How does an antibody grip a surface made largely of loops, where charged side chains sit beside oily ones? Covering a charge costs it its water, so a binder has to offer polar partners in some places and close nonpolar packing in others. That is the problem posed by this site on a DUF1937 domain-containing protein from metagenomes.

The target sequence: MLYWITYYTKKGLKMKIKFRDGLWYFAHPYTCKDEDGNYILGGEEANFRLCCYRAAQLIERGFVIYAPIAHTHPIHLSYPQFVGQSVHDMWYELDNAFIQSAGFTGIILAPLWETSKGCIAEKEMFEGLGREIRHFDYVLNLAQEKWND

The starting design, an antibody Fv: VH: QVQLVQSGGEVKKPGASVKVSCKASGYTLKYDSISWVRQAPGQGLEWMGWITGNNGIAKYAQKVQGRVSMTIDTHTSTANMELRSLRSDDTAVYYCAKKRIIIGDRPPEKPKMVWGQGTTVTVSS VL: DVVMTQSPLSLPVTLGQPASISCRSSQSLVNSDGNTFLSWFQQRPGQSPRRLIYKVSNRASGVPDRFSGSGSGTDFTLKISRVEAEDVGVYYCMQSTNLPYTFGGGTKVEIK

A model of the two together, with the target as the first chain:
Amino acid sequence: MLYWITYYTKKGLKMKIKFRDGLWYFAHPYTCKDEDGNYILGGEEANFRLCCYRAAQLIERGFVIYAPIAHTHPIHLSYPQFVGQSVHDMWYELDNAFIQSAGFTGIILAPLWETSKGCIAEKEMFEGLGREIRHFDYVLNLAQEKWND
Amino acid sequence: QVQLVQSGGEVKKPGASVKVSCKASGYTLKYDSISWVRQAPGQGLEWMGWITGNNGIAKYAQKVQGRVSMTIDTHTSTANMELRSLRSDDTAVYYCAKKRIIIGDRPPEKPKMVWGQGTTVTVSS
Amino acid sequence: DVVMTQSPLSLPVTLGQPASISCRSSQSLVNSDGNTFLSWFQQRPGQSPRRLIYKVSNRASGVPDRFSGSGSGTDFTLKISRVEAEDVGVYYCMQSTNLPYTFGGGTKVEIK
Repeated sequence: MLYWITYYTKKGLKMKIKFRDGLWYFAHPYTCKDEDGNYILGGEEANFRLCCYRAAQLIERGFVIYAPIAHTHPIHLSYPQFVGQSVHDMWYELDNAFIQSAGFTGIILAPLWETSKGCIAEKEMFEGLGREIRHFDYVLNLAQEKWND
Repeated sequence: QVQLVQSGGEVKKPGASVKVSCKASGYTLKYDSISWVRQAPGQGLEWMGWITGNNGIAKYAQKVQGRVSMTIDTHTSTANMELRSLRSDDTAVYYCAKKRIIIGDRPPEKPKMVWGQGTTVTVSS
Repeated sequence: DVVMTQSPLSLPVTLGQPASISCRSSQSLVNSDGNTFLSWFQQRPGQSPRRLIYKVSNRASGVPDRFSGSGSGTDFTLKISRVEAEDVGVYYCMQSTNLPYTFGGGTKVEIK
């Protein structure tokens, strides 16, 4: 089955994307800390926005992706009852349920994933499932099919 | 290693403003936090605030809130602190200090905090 | 703001003897991860401050092992096992668990 989307840029250019086979999990750092391990004010929001920007770049290259941070960050901020360490454990369990159930082809690791405990754990889960491991910078260099209008 | 070089000393009158710069030559401050710390003559260290290069968010100590502005210019690798409506008790040596920002949550084994040399600001009538 | 209280304010010491500086915070310095961001700084006469200890007990790069930090919650201690002439100066604790960051009032170490 062929999957195509068409979108228009702000300048009115018609763009067309042919989606690749498979479903990919996009692992991206979330918590941002200084070199002593202290939290950076606004760091999680900055990582969330960078994750969303990179996810858009992957979609333009035809990847069907799930970015857990893009999913969970807005939910977390919208529900004031979500406080404390047990909430972080809940997000890990939710992400794990997606990894086990959704039939992901593999994981795409964001730049600097090795600085994130979450990304490392997710990579190890995908390795244990025998799934593909890809790196963001590598997949961005792959050719994408474009439509001539 | 990165070094922080601060602007030269200044003499100001009460009511004026001062801008102290802190430059990291050959290095971008995009992934750094800069704290500003002052020390009045014969007194201890007083944290004035900090700013992050990655998102521009600043936080100021209550004592200077409303009179201080901090910026980072990543093109020139320069942090600036401006203190307005100067009073004689703002006479101090002003230091900048930096820590690196890690995009994740795994700190490096050997963190390094770097301090500038200090800038003397004298407020007298 | 978190108030940091150091004692003593002045600490005359004999060369080769131990020294101990106390720091107390007005509230717990333990963050949501269980980390405690309490640092110790040394300022020698005429110099910029230098970080000795971060996260309660970790020595910064290049800091001699005669410096050690300890404590938890609201009570912290910096120890110098054998004071040397180069250790003269003012020592500050600082908390960076809570914004705004705050320093203790300082402890002046001098040789008898």

Binder residues are marked HC (heavy chain) or LC (light chain), and unmarked residues belong to the target. Numbering is sequential along each chain and follows no antibody scheme. All structures and changes in binding here are predictions, with nothing measured. Each trial modifies the best design so far and is compared with it.

## Trial 1: Smaller and larger

What happens with HC I101A in CDR-H3 and LC F37W in CDR-L1?

Result: The design ranks far worse. Originally, HC I101 rests on I40, and LC F37 lies against D36, G37 and N38. Alanine may leave a gap and tryptophan may crowd the loop, but the variant has no reliable predicted pose to check.

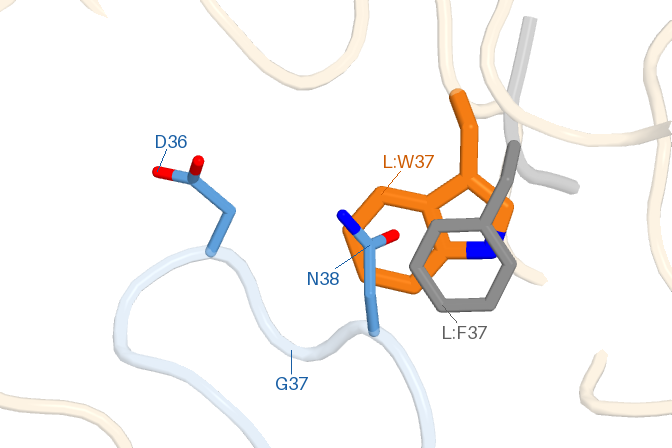
LC F37W beside D36, G37 and N38, with the old side chain gray, the new one orange and target residues blue, as in every close-up. Throughout, dashed lines are the polar contacts of just the one model drawn; the text goes by what most predictions agree on, which may be fewer bonds.

## Trial 2: Polar replacements

How do HC P111S in CDR-H3 and LC L99K in CDR-L3 fare?

Result: They are expected to reduce affinity sharply. HC P111 sits against E35, while LC L99 grazes L41. With the new arrangement uncertain, a looser loop and a charge beside leucine are both possible causes.

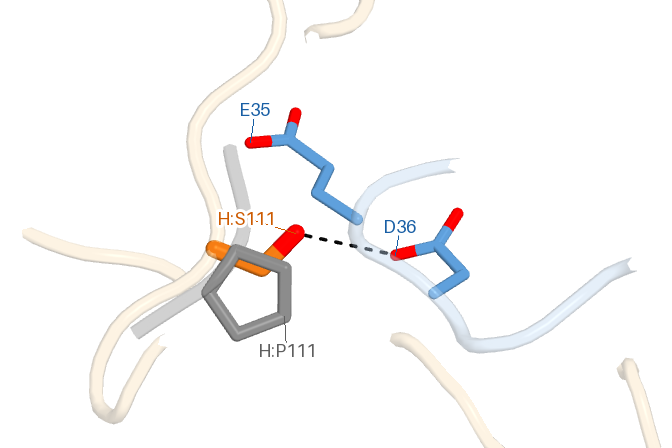
HC P111S with E35 and D36.

## Trial 3: Hydrophobic replacements

What follows from HC R106W in CDR-H3 and LC S96L in CDR-L3?

Result: The pair ranks worse. HC R106 hydrogen-bonds to the backbones of E114 and T115 and lies along T115, K117 and I120. LC S96 bonds to N38 through its own backbone. Either replacement could be awkwardly shaped, though no dependable pose emerges.

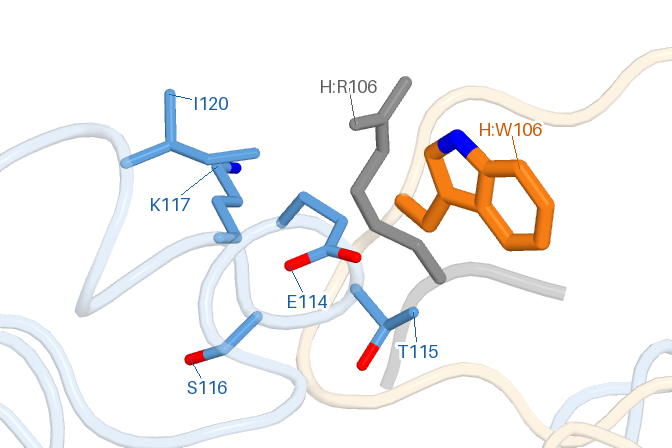
HC R106W near E114, T115, K117 and I120.

## Trial 4: Aromatic side chains

Do HC I102Y in CDR-H3 and LC Y101F in CDR-L3 make a difference?

Result: The ranking is about the same, and neither is kept. HC Y102 preserves the backbone bond with K33 but leans on D34 and E35 instead of T115. LC F101 gives up a faint touch on N38. Elsewhere, gains such as a salt bridge from LC R51 to E35 may offset losses such as the HC R106 bond to E114.

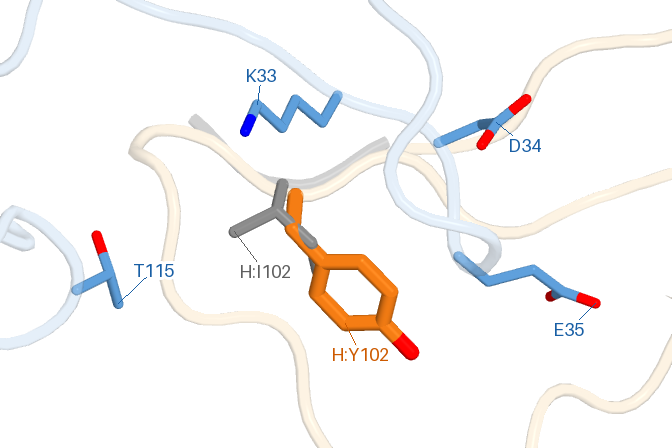
HC I102Y among K33, D34, E35 and T115.

## Trial 5: Light-chain loops

What about LC S32T in CDR-L1 with LC Y101R in CDR-L3?

Result: This combination is expected to reduce affinity. LC S32 has no lasting contact, and LC Y101 only brushes N38. The variant cannot be placed confidently, and these sparse contacts do not explain the decline.

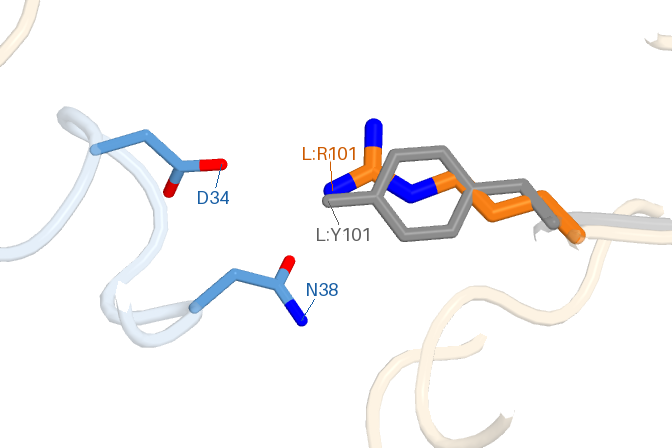
LC Y101R near D34 and N38.

## Trial 6: Proline and leucine

How does CDR-H3 respond to HC R100P and HC I103L?

Result: The variant ranks far worse. HC R100 hydrogen-bonds to E35 through its backbone, while HC I103 nestles against P29 and L112 and makes a backbone bond to N47. Proline lacks an amide hydrogen and could disrupt the pairing with E35, although the pose is too uncertain to tell.

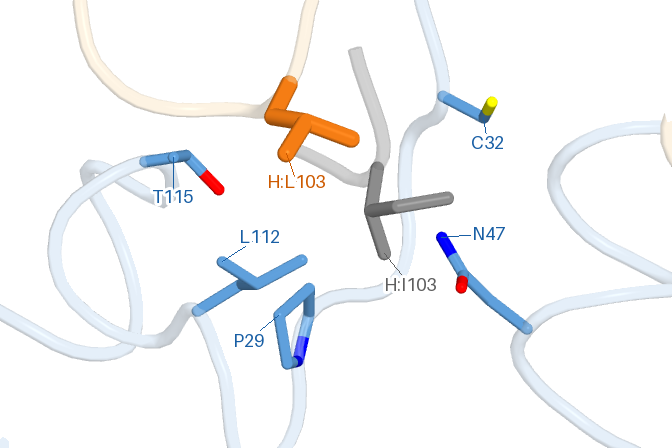
HC I103L near P29, N47 and L112, with the variant overlaid on the earlier pose.

## Trial 7: The middle of CDR-H3

What is the effect of HC G104L with HC R106Y?

Result: It ranks worse. HC G104 uses its backbone to link K33 and T115, and HC R106 also pairs with T115. Glycine may allow a close approach that leucine obstructs, but there is no trustworthy pose, and tyrosine could also be responsible.

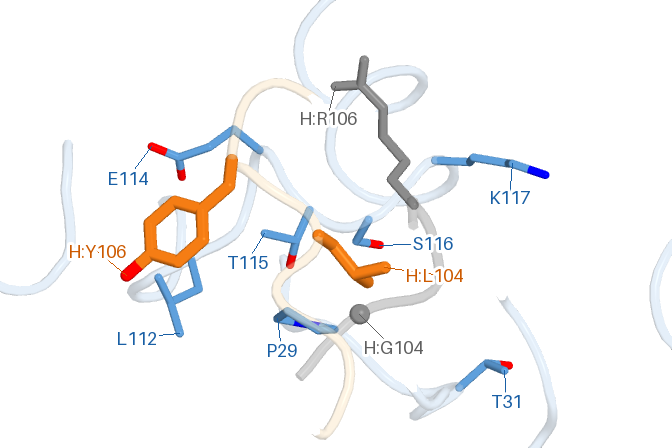
HC G104L and HC R106Y near T31, T115 and K117, with the variant overlaid on the earlier pose.

## Trial 8: Removing positive charges

What happens when CDR-H3 takes HC R106I and HC K112Q?

Result: The changes are expected to enhance affinity, and both carry forward. HC I106 keeps the backbone pairing with T115 and packs along T115, S116 and K117, giving up E114 and I120. HC Q112 retains the backbone bond to E35, while HC K99 stops packing on D34. Isoleucine may remove repulsion near K117 with less bulk than the aromatics tried earlier, though glutamine's share is unknown.

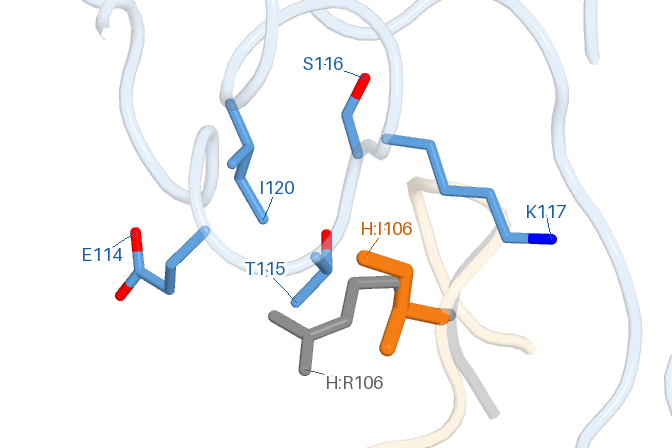
HC R106I alongside T115, S116 and K117.

## Trial 9: Glycine and phenylalanine

Where do HC T52G in CDR-H2 and LC D33F in CDR-L1 leave the design?

Result: They leave it ranking worse. LC D33 forms a salt bridge with K33 and a hydrogen bond to Y39, whereas phenylalanine merely packs against Y39 and Q85. HC G52 loses a slight contact with I40, and CDR-H3 trades backbone bonds to K33 and N47 for others. Losing the charge pair is a plausible cause.

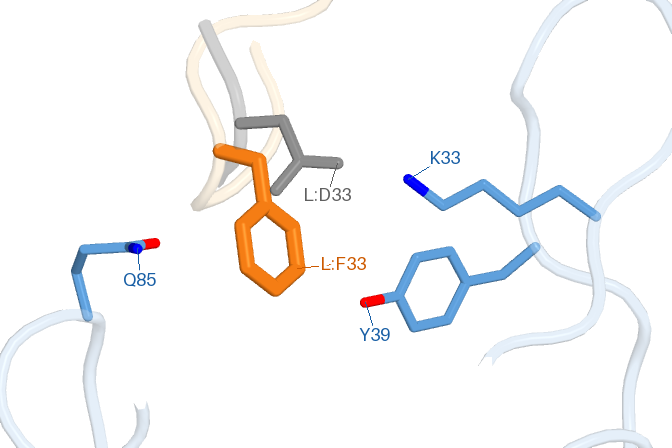
LC D33F with K33, Y39 and Q85.

## Trial 10: Tyrosine and methionine

How do HC D105Y in CDR-H3 and LC F37M in CDR-L1 compare?

Result: A large drop in affinity is predicted, with no convincing pose. HC D105 sits against T31, K33 and K117 and bonds to the backbones of T115 and K117. A small acid probably suits those lysines better than tyrosine does. Methionine also removes the flat ring that LC F37 presents to D36, G37 and N38.

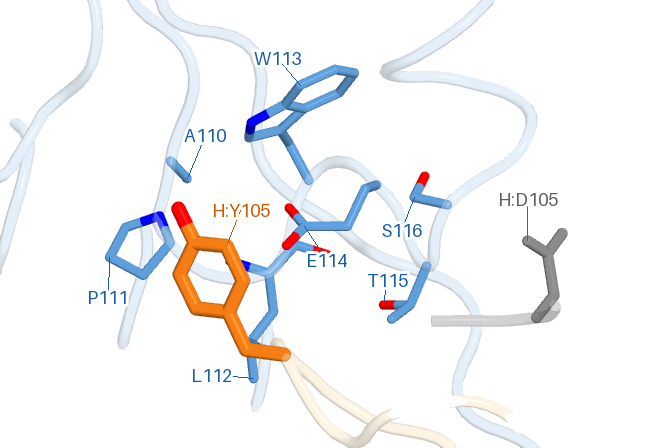
HC D105Y near L112, E114 and T115, with the variant overlaid on the earlier pose.

## Trial 11: Glutamate and valine

What comes of HC N55E in CDR-H2 and HC G104V in CDR-H3?

Result: The design ranks worse. HC N55 bonds to the backbones of L41 and G42, but glutamate instead meets L50 and L112 and forms a salt bridge with R54. HC V104 leaves K33 and T115 for E114, K117 and I120. HC I57 also loses L41, suggesting a shifted binder whose new contacts do not repay the old.

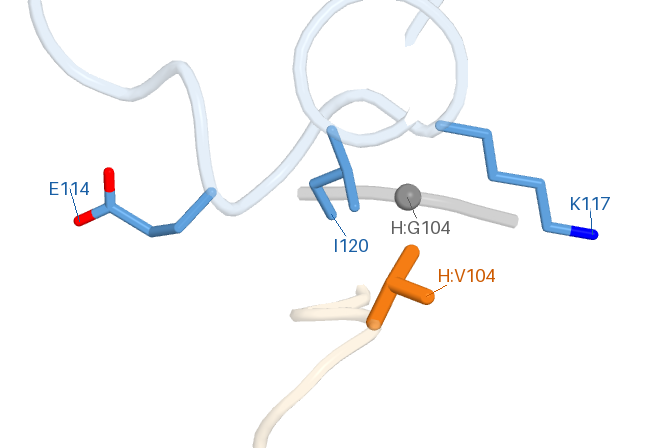
HC G104V near E114, K117 and I120, with the old binder overlaid on the new pose.

## Trial 12: Close relatives

What do HC I103V in CDR-H3 and LC F37Y in CDR-L1 do?

Result: Together they rank far worse, and the pose is unresolved. Valine shortens the side chain that reaches P29 and L112, while tyrosine adds a hydroxyl to the ring against D36, G37 and N38. Every replacement of LC F37 has accompanied a steep decline, hinting at a tight fit, though none is tested alone.

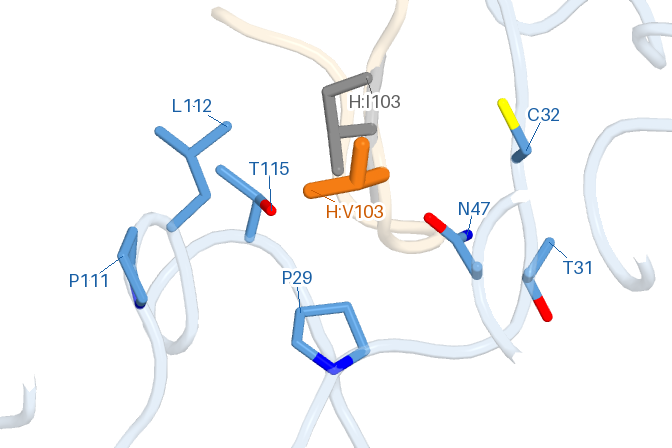
HC I103V near P29, N47 and L112.

## Trial 13: Aliphatic side chains

How does the design take HC N54I in CDR-H2 and LC Y54L in the framework?

Result: It ranks better, and both changes stay. HC I54 still grazes C32 and I40 and now brushes G43 and A46. LC L54 packs against D36, which tyrosine hardly reached. HC K59 gains contact with L41 and LC K55 bonds to the D36 backbone, while HC R100 loses a bond to E35. A closer fit around the target loop may explain the gain.

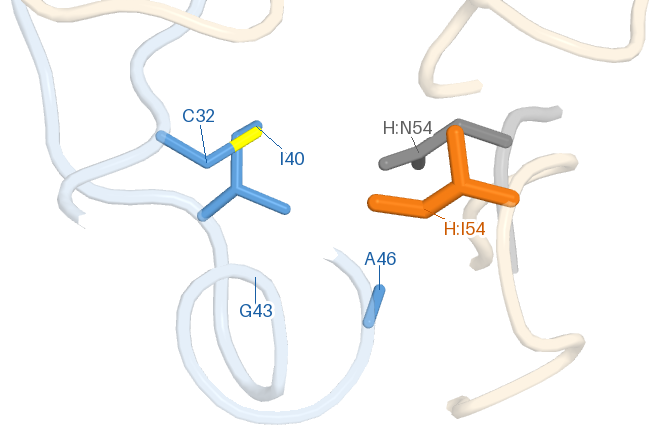
HC N54I among C32, I40, G43 and A46.

## Trial 14: Proline and valine

What is the outcome of HC I101P and HC I103V in CDR-H3?

Result: They are expected to reduce affinity. HC V103 keeps L112 and the bond to N47, and also contacts P29. HC P101, however, loses I40, and its neighbors lose their backbone pairing with E35 and K33. That points toward proline distorting the loop, without clearing valine.

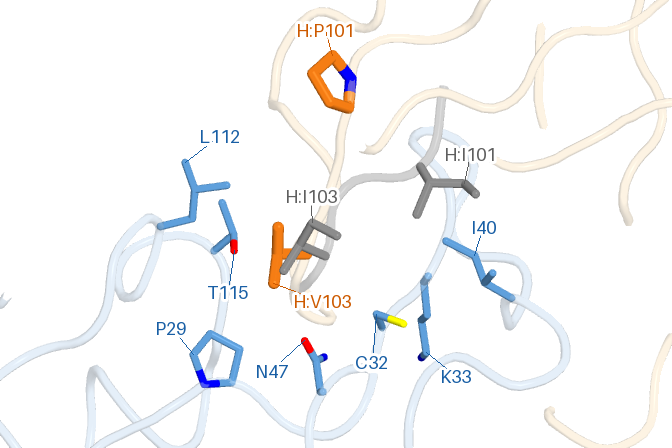
HC I101P and HC I103V with P29, I40, N47 and L112.

## Trial 15: Histidine and serine

Do HC Q112H in CDR-H3 and LC Y101S in CDR-L3 shift the ranking?

Result: It is essentially unchanged, so neither is adopted. HC H112 makes the same backbone bond to E35 as glutamine, and LC S101 loses only a glancing contact with N38. Neither original side chain appears essential.

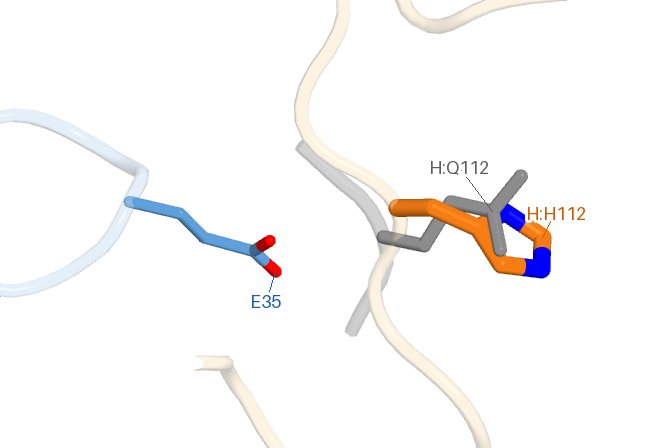
HC Q112H beside E35.

## Trial 16: Small hydroxyl side chains

What happens to the design with HC T52S and HC A58T in CDR-H2?

Result: It ranks better, and the pair is retained. HC S52 skims I40 as threonine did, and HC position 58 has no stable target contact before or after. The HC K99 salt bridge to D34 and the LC K55 bond to D36 disappear. The contacts do not account for this improvement.

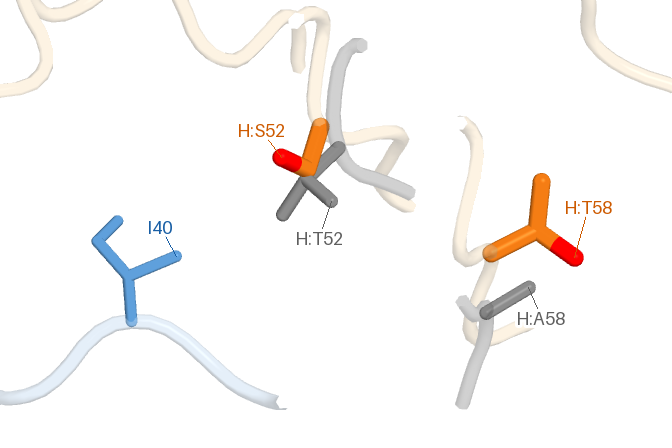
HC T52S and HC A58T, shown with I40.

## Trial 17: Serine and valine

How do HC G104S and HC P107V in CDR-H3 fare?

Result: The variant ranks worse. HC S104 keeps the pairing with K33 and adds bonds to T31 and T115. HC V107 packs on K33 and G37, where proline only brushed E35. Yet HC I103 loses P29 and HC I106 loses S116. The loop may pay for its new contacts with a less favorable shape.

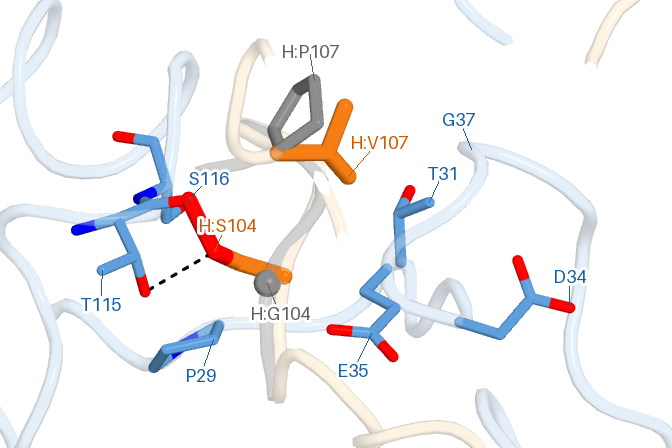
HC G104S and HC P107V near T31, E35, G37 and T115.

## What this target wants

The best design overall comes from trial 16 and carries HC T52S, N54I, A58T, R106I and K112Q, plus LC Y54L. It ranks far better than the start, and its interface is predicted with moderate confidence.

Its sequence: VH: QVQLVQSGGEVKKPGASVKVSCKASGYTLKYDSISWVRQAPGQGLEWMGWISGINGITKYAQKVQGRVSMTIDTHTSTANMELRSLRSDDTAVYYCAKKRIIIGDIPPEKPQMVWGQGTTVTVSS VL: DVVMTQSPLSLPVTLGQPASISCRSSQSLVNSDGNTFLSWFQQRPGQSPRRLILKVSNRASGVPDRFSGSGSGTDFTLKISRVEAEDVGVYYCMQSTNLPYTFGGGTKVEIK

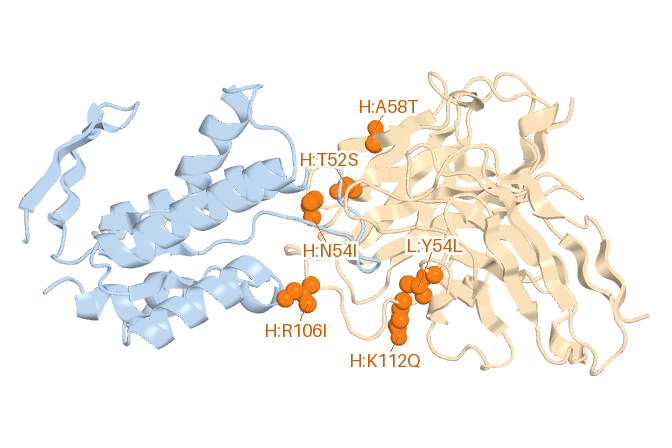
The final complex, with the target pale blue, the binder pale orange and side chains that differ from the start as orange spheres.

The predictions favor a CDR-H3 whose backbone pairs with K33, E35 and T115 through HC R100, I102, G104, D105 and I106. They favor glycine at HC 104, a small acid at HC 105, and branched nonpolar side chains at HC 101 against I40, HC 103 against P29 and L112, and HC 106 along T115 to K117.

Around this core, the preferred design covers L41 with HC W50 and I57 and bonds to its backbone with HC N55. LC F37 lies flat against D36 to N38, LC D33 pairs with K33, and HC K99 and LC R51 balance D36. Aliphatic residues at HC 54 and LC 54 are favored together.

Because every change comes paired, the cautions are inferences. The predictions weigh against proline at HC 100 or 101, any added side chain at HC 104, aromatics at HC 105 or 106, and replacing LC F37 or D33. They favor preserving the backbone fit over simply adding contacts.